Designing a nanobody against a DUF4174 protein

The target is a DUF4174 domain-containing protein from Algoriphagus sanaruensis.

Target sequence: MIWMLFLLLVSFQETPQKPKDLVWKYRILIIQGRNEPKLFEETLKAEIEERKLALFWFSEGKLEKTIYPKRIDEASFLSLIEKKERWILIGLDGGKKAVGVEDPDFETLKKIIDSMPMRRLERSRNG

Starting nanobody, numbered sequentially along the chain: EVQLQASGGGLVQAGGSLRLSCAASGSIYRFLSMAWYRQSPGKERELVAKSNDLVTTYADSVKGRFTISNDAAKNTVDLQMNSLKPEDTAVYYCNANVVRKGSSSGASDDVWGQGTQVTVSS

Predicted structure:
Amino acid sequence: MIWMLFLLLVSFQETPQKPKDLVWKYRILIIQGRNEPKLFEETLKAEIEERKLALFWFSEGKLEKTIYPKRIDEASFLSLIEKKERWILIGLDGGKKAVGVEDPDFETLKKIIDSMPMRRLERSRNG
Amino acid sequence: EVQLQASGGGLVQAGGSLRLSCAASGSIYRFLSMAWYRQSPGKERELVAKSNDLVTTYADSVKGRFTISNDAAKNTVDLQMNSLKPEDTAVYYCNANVVRKGSSSGASDDVWGQGTQVTVSS
């Protein structure tokens, strides 16, 4: 019981991650809107992970689902996407690469990511 | 159609300063990043400075002397060049990565401006 309270206190001391903490580690996809994007399907997880893609779905300003293992500073991630945009894709270098006002489509996102110079370097090292 | 116009080049004494400006026009939905490149005769075009909101990158040869900045009111990206050296003599090109209005994919394109000559006399 006492050590369980200690674990909670340690958790409170963790600094939530900001977008800069993901630079050169993950590509970032931020999605906002009330409807869940069709990107959290189990069949897509391997291809998402292979591309080092972290996903963050916000609904009404709150993070509803994510593919990323750590806590984030939600306001700092939301600041990267404009209110009228459905999604924004950020590359490994921290650069905004694409935005959309319609639902994200994984085949289109895959094409965009696979065209990036850093993605080509990843593929040449693995293969 | 998107166009970039670079300006602000000229002749300056070593140790002097110049401010380059890159103005964008056309059907732009959103700017994703902006950059300055330069090319000296007989050399490859090289990155000078790039800003993409999260990270600003400078070539080692210009760190501490050059500053890239945005001016949202003028829809421009500027390059402030201080402590200029003869080695900085080049044609300077601006580049922008933009999403055009009406893009169906949401993907961005690189757009290049015409160059502006910077000449630094010793």

All structures and binding effects here are computed predictions, not experimental measurements.

The starting design is our first template, the best design so far, on which mutations are made. The first variant combines D53L in CDR2 with N97R and S108T in CDR3. The template has no reliably predicted pose, so the old residues have no known partners. The variant comes out behind in the prediction. It also lacks a reliable pose, leaving no contacts to explain the result.

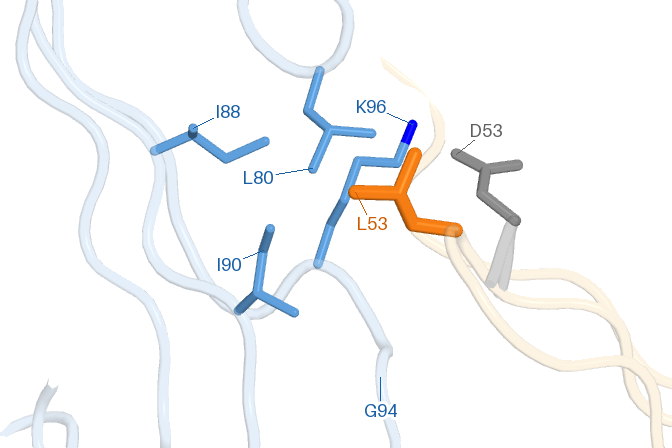
D53L near target Leu80, Ile88 and Lys96, with the old side chain gray, the new one orange and target residues blue. Here and below, any dashes link polar atoms that lie close in one sampled model; the text follows the consensus of the predictions, so the two can differ.

Next, Y29E, R30H and L32E change CDR1 residues that likewise have no assigned partners. This variant is expected to be a weaker binder. The loop becomes more acidic, but with the pose still uncertain we cannot say whether that is the cause.

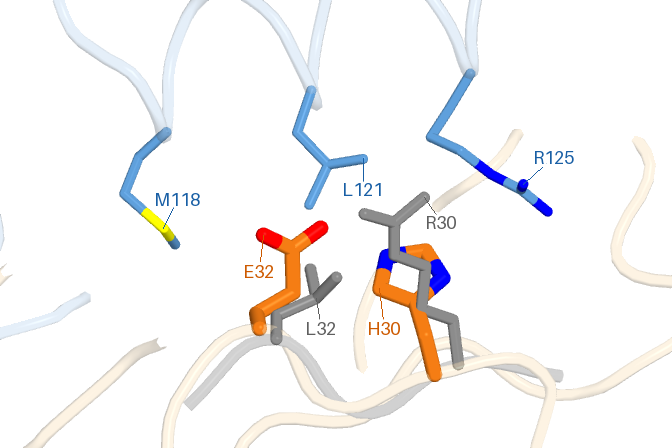
R30H and L32E with target Met118, Leu121 and Arg125, the old binder overlaid on the new pose.

L32F alone replaces a branched aliphatic side chain in CDR1, still without defined contacts, with an aromatic ring. It comes out far ahead in the prediction and becomes the template. The nanobody now has a confident pose, with Phe32 lying against target Lys96, Lys97, Ala98 and Val99, at and just before a strand. The flat ring probably anchors the binder by covering this stretch of backbone and side-chain carbons.

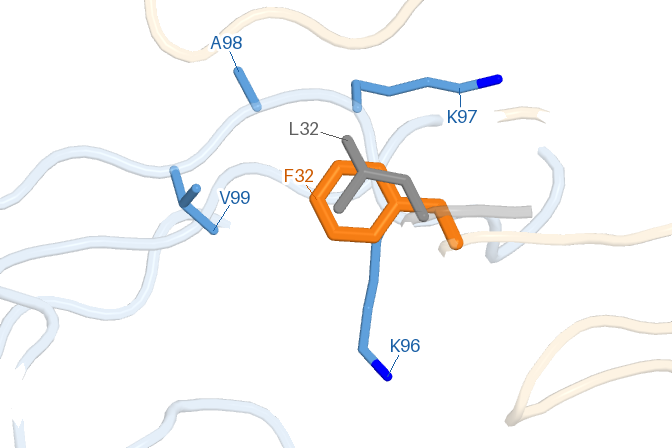
L32F beside target Lys96, Lys97, Ala98 and Val99.

A107K lengthens a CDR3 residue that only grazes target Lys97 and Ala98. The prediction is essentially unchanged, and the template stays. Lys107 brushes the same residues and target Ser115, while binder Arg30 gains packing against target Glu85. Position 107 seems too peripheral for the added charge to matter much.

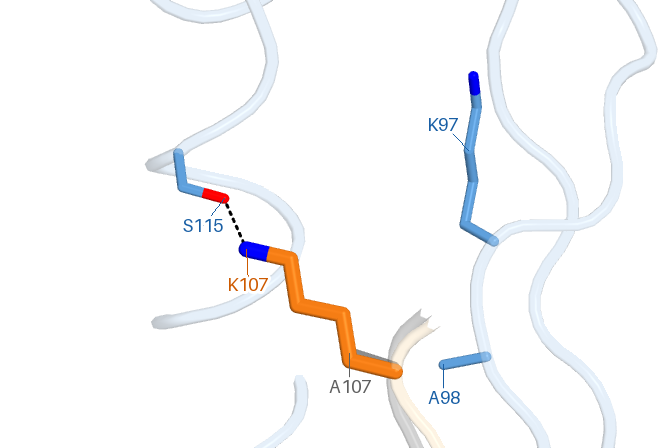
A107K with target Lys97, Ala98 and Ser115.

F32H puts a smaller, polar ring in place of the phenylalanine covering target Lys96 through Val99. A much weaker binder is expected. His32 makes a hydrogen bond to the backbone of target Lys96 but no longer reaches Val99, and binder Asn52 loses its packing on target Gly95. The new bond apparently cannot repay the lost nonpolar contact.

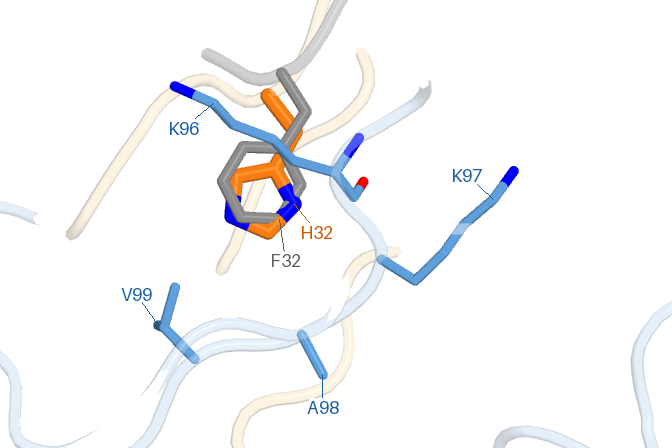
F32H against target Lys96 through Val99.

In CDR2, N52D gives a negative charge to a residue that rests on target Gly95. This variant falls behind in the prediction. Asp52 hardly meets Gly95, perhaps because a carboxylate is costly to shield from water and unwelcome near target Asp93.

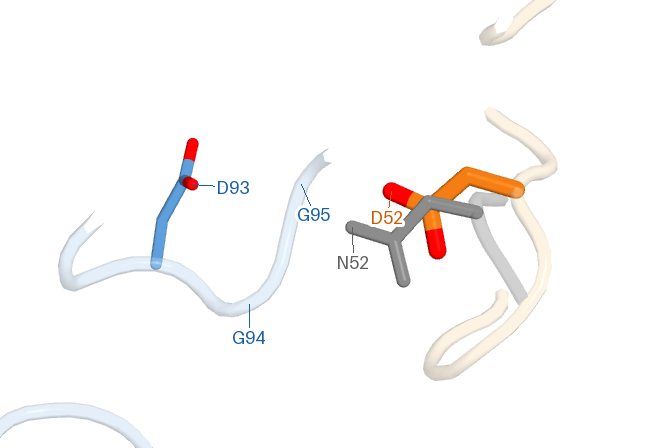
N52D near target Asp93, Gly94 and Gly95.

F32M exchanges the ring on target Lys96 through Val99 for a flexible nonpolar chain. The prediction puts it far behind. Met32 keeps target Lys96, Lys97 and Ala98 but misses Val99, and binder Tyr29 loses its packing on target Glu85. Hydrophobicity alone seems insufficient here without the ring's shape.

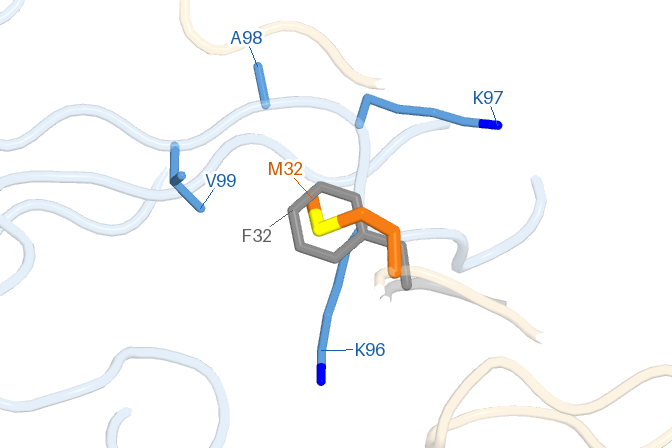
F32M alongside target Lys96 through Val99.

The next variant combines Y29I, F32L and D53M. In the template, Tyr29 packs against target Lys84, Glu85 and Val99 and hydrogen-bonds to Glu85, Phe32 covers Lys96 through Val99, and Asp53 forms a salt bridge with Lys96. The combination is expected to be a much weaker binder. No dependable pose remains. Restoring the starting leucine could be enough to explain that, but the other mutations remove polar groups too, and their effects cannot be separated.

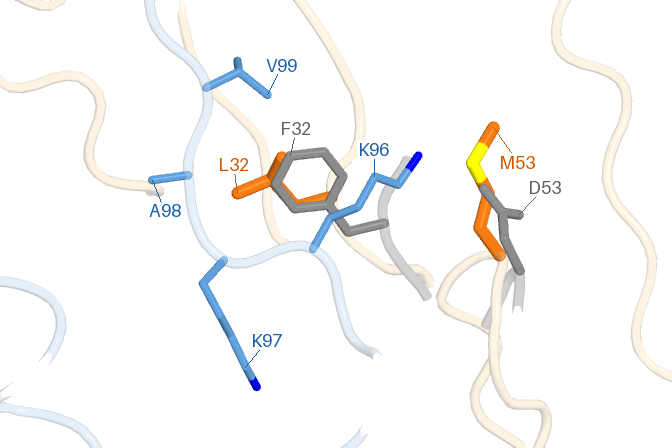
F32L and D53M with target Lys96 through Val99.

F32I places a beta-branched side chain where the ring meets target Lys96 through Val99. It comes out far behind in the prediction. The pose becomes uncertain, suggesting that isoleucine, like leucine, cannot supply the broad face this surface favors.

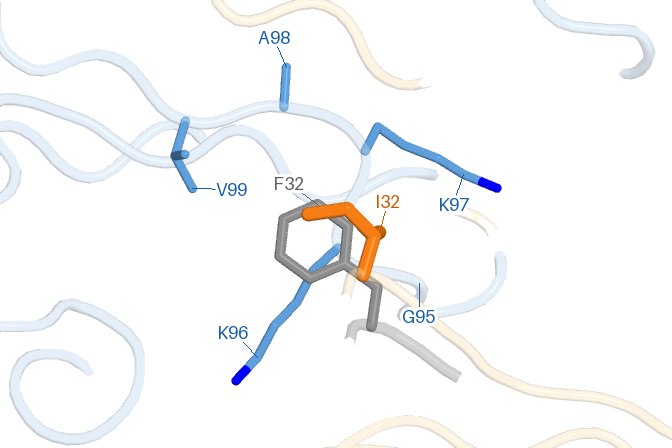
F32I near target Gly95 through Val99.

S108I alters a CDR3 serine that hydrogen-bonds to the backbone of target Lys97 through both its own backbone and its hydroxyl. The variant is expected to be a weaker binder. Ile108 packs on Lys97 but makes neither bond. Binder Arg30 loses its salt bridge to target Glu82, and binder Tyr29 and Val99 both lose contact with target Val99. The bulky branch probably pushes the backbones apart and shifts the neighboring loops.

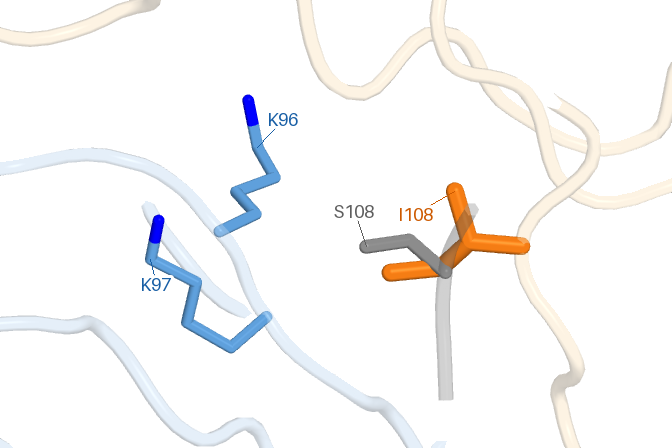
S108I beside target Lys96 and Lys97.

R30Q removes a positive charge from CDR1. Arg30 forms salt bridges with target Glu82 and Glu85 and a hydrogen bond to the backbone of Leu80, though it also sits near the like-charged Lys96. The variant lands far behind in the prediction, with no trustworthy pose. Glutamine is shorter and neutral, so losing the attraction to this acidic loop likely outweighs any relief from repulsion.

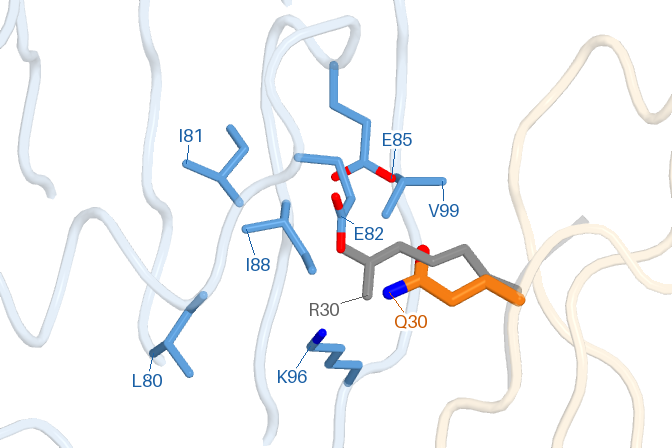
R30Q among target Leu80, Glu82, Glu85 and Lys96.

F32W enlarges the ring that lies on target Lys96 through Val99. It is expected to be a much weaker binder. Trp32 touches target Ile88, Lys96 and Val99 but leaves Lys97 and Ala98, and binder Val99 loses contact with target Val99. A new hydrogen bond from binder Asn52 to the backbone of target Gly94 does not make up the difference. The larger ring seems unable to lie along the strand as phenylalanine does.

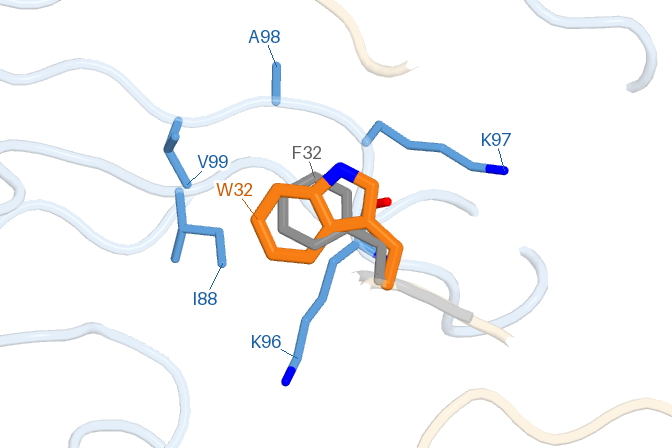
F32W with target Ile88 and Lys96 through Val99.

Now V55F in CDR2 is combined with G102M and S103A in CDR3. Val55 packs on target Val23, while Gly102 and Ser103 have no persistent contacts. The variant comes out ahead in the prediction, and all three mutations enter the template. Phe55 covers target Lys20 as well as Val23, Met102 packs on target Val99, and Ala103 grazes Val101. Binder Leu54 gains packing on target Leu80 and a backbone hydrogen bond to Lys20, and binder Ser104 pairs its backbone with target Val101, although binder Asn52 leaves Gly95. Broader nonpolar contact and extended backbone pairing may both help, but no single mutation can take the credit.

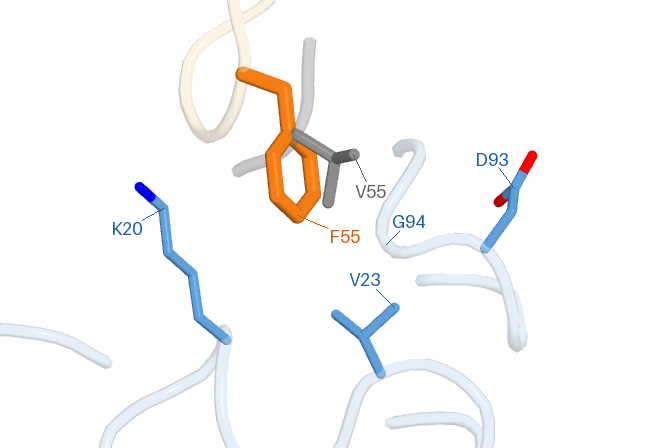
V55F with target Lys20, Val23, Asp93 and Gly94.

Y29H, D53S and S108L together change the tyrosine on target Lys84, Glu85 and Val99, the aspartate paired with Lys96, and the serine bonded to Lys97. The result is far behind in the prediction. His29 keeps the hydrogen bond to Glu85 but packs only on Lys84. Ser53 gives up the salt bridge and bonds to the backbone of target Gly94. Leu108 retains the backbone pairing with Lys97, without the hydroxyl's bond. Reduced packing and the lost charge pair are plausible causes, though neither is isolated.

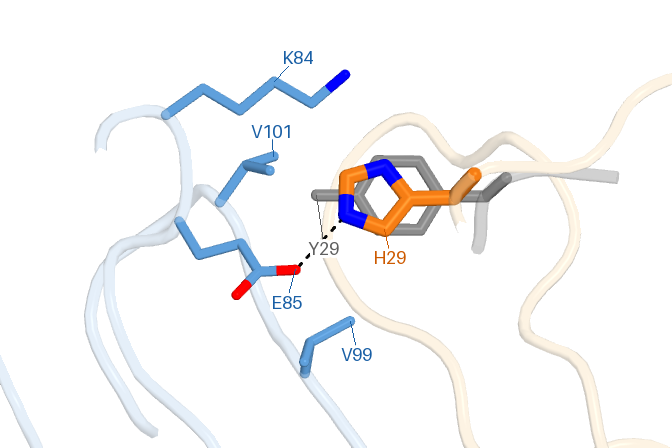
Y29H near target Lys84, Glu85, Val99 and Val101.

F32L is now made alone, in a template where Phe32 touches target Ile88 as well as Lys96 through Val99. A much weaker binder is expected. The pose is again unreliable, so the added CDR2 and CDR3 contacts apparently cannot stand in for the ring.

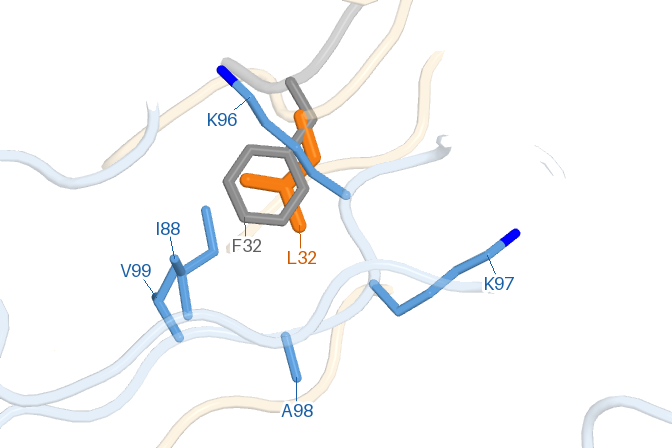
F32L with target Ile88 and Lys96 through Val99.

D53W replaces the aspartate that packs against target Lys96 and forms a salt bridge with it. This variant comes out behind in the prediction. Trp53 spreads over target Pro19, Leu80, Ile90, Gly94 and Lys96 and hydrogen-bonds to the Gly94 backbone. However, the salt bridge is gone, binder Leu54 loses its bond to Lys20 and its packing on Leu80, and binder Phe55 leaves Lys20. A residue can gain contacts while the design loses ground, here probably by giving up a charge pair and displacing its neighbors.

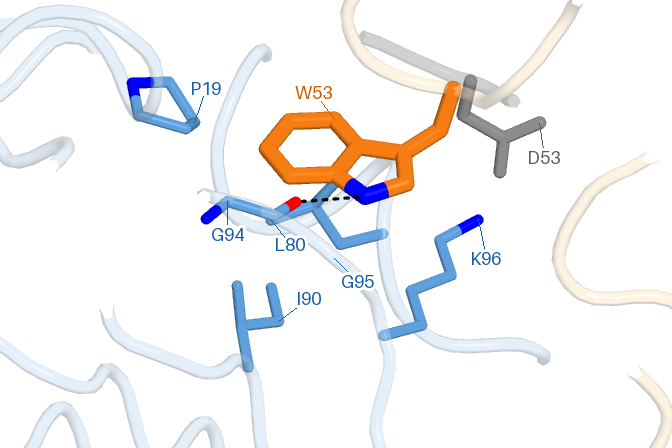
D53W among target Pro19, Leu80, Ile90, Gly94 and Lys96.

S108G removes the side chain of the serine whose hydroxyl and backbone both bond to target Lys97. The variant is expected to be a stronger binder and becomes the template. Gly108 keeps the backbone pairing, so the hydroxyl is dispensable. No new contact explains the gain, but glycine may let the loop settle more easily against the strand, which would also fit the setback with isoleucine.

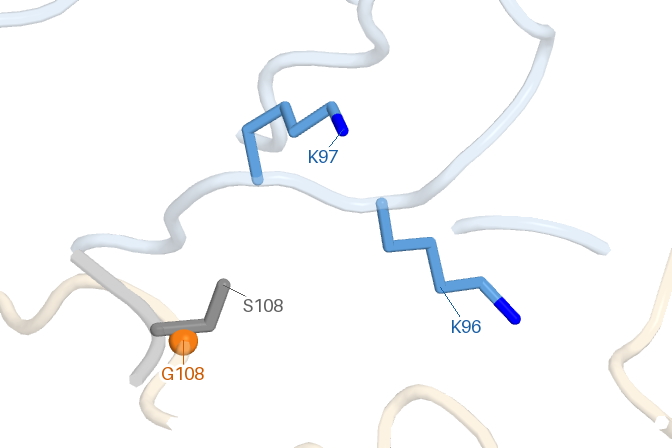
S108G next to target Lys96 and Lys97.

The best design overall carries L32F, V55F, G102M, S103A and S108G. It comes out far ahead of the start in the prediction and has a confidently modelled interface.

Final sequence: EVQLQASGGGLVQAGGSLRLSCAASGSIYRFFSMAWYRQSPGKERELVAKSNDLFTTYADSVKGRFTISNDAAKNTVDLQMNSLKPEDTAVYYCNANVVRKMASSGAGDDVWGQGTQVTVSS

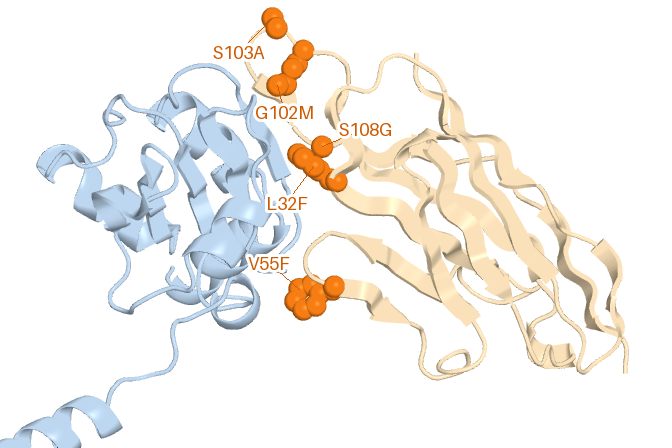
The final complex, with the target pale blue, the binder pale orange and side chains that differ from the start as orange spheres.

The predictions favor a binder built around the target's Lys96 to Val101 stretch. Binder position 32 wants phenylalanine, the only residue tried that covers all of Lys96 through Val99. In CDR3, binder Ser104, Gly106 and Gly108 pair their backbones with target Val101, Val99 and Lys97, and position 108 does best with no side chain.

Around this core, the predictions favor complementary charges, with binder Arg30 facing target Glu82 and Glu85 and binder Asp53 facing target Lys96. Nonpolar and aromatic groups complete the modelled interface: binder Tyr29, Val99 and Met102 gather on target Val99, binder Leu54 meets target Pro19 and Leu80, and binder Phe55 covers target Lys20 and Val23. Their individual contributions are less certain, since none was changed alone.

The predictions disfavor aliphatic side chains, histidine or tryptophan at binder position 32, neutral glutamine at 30, aspartate at 52, and bulky replacements at 53 or 108.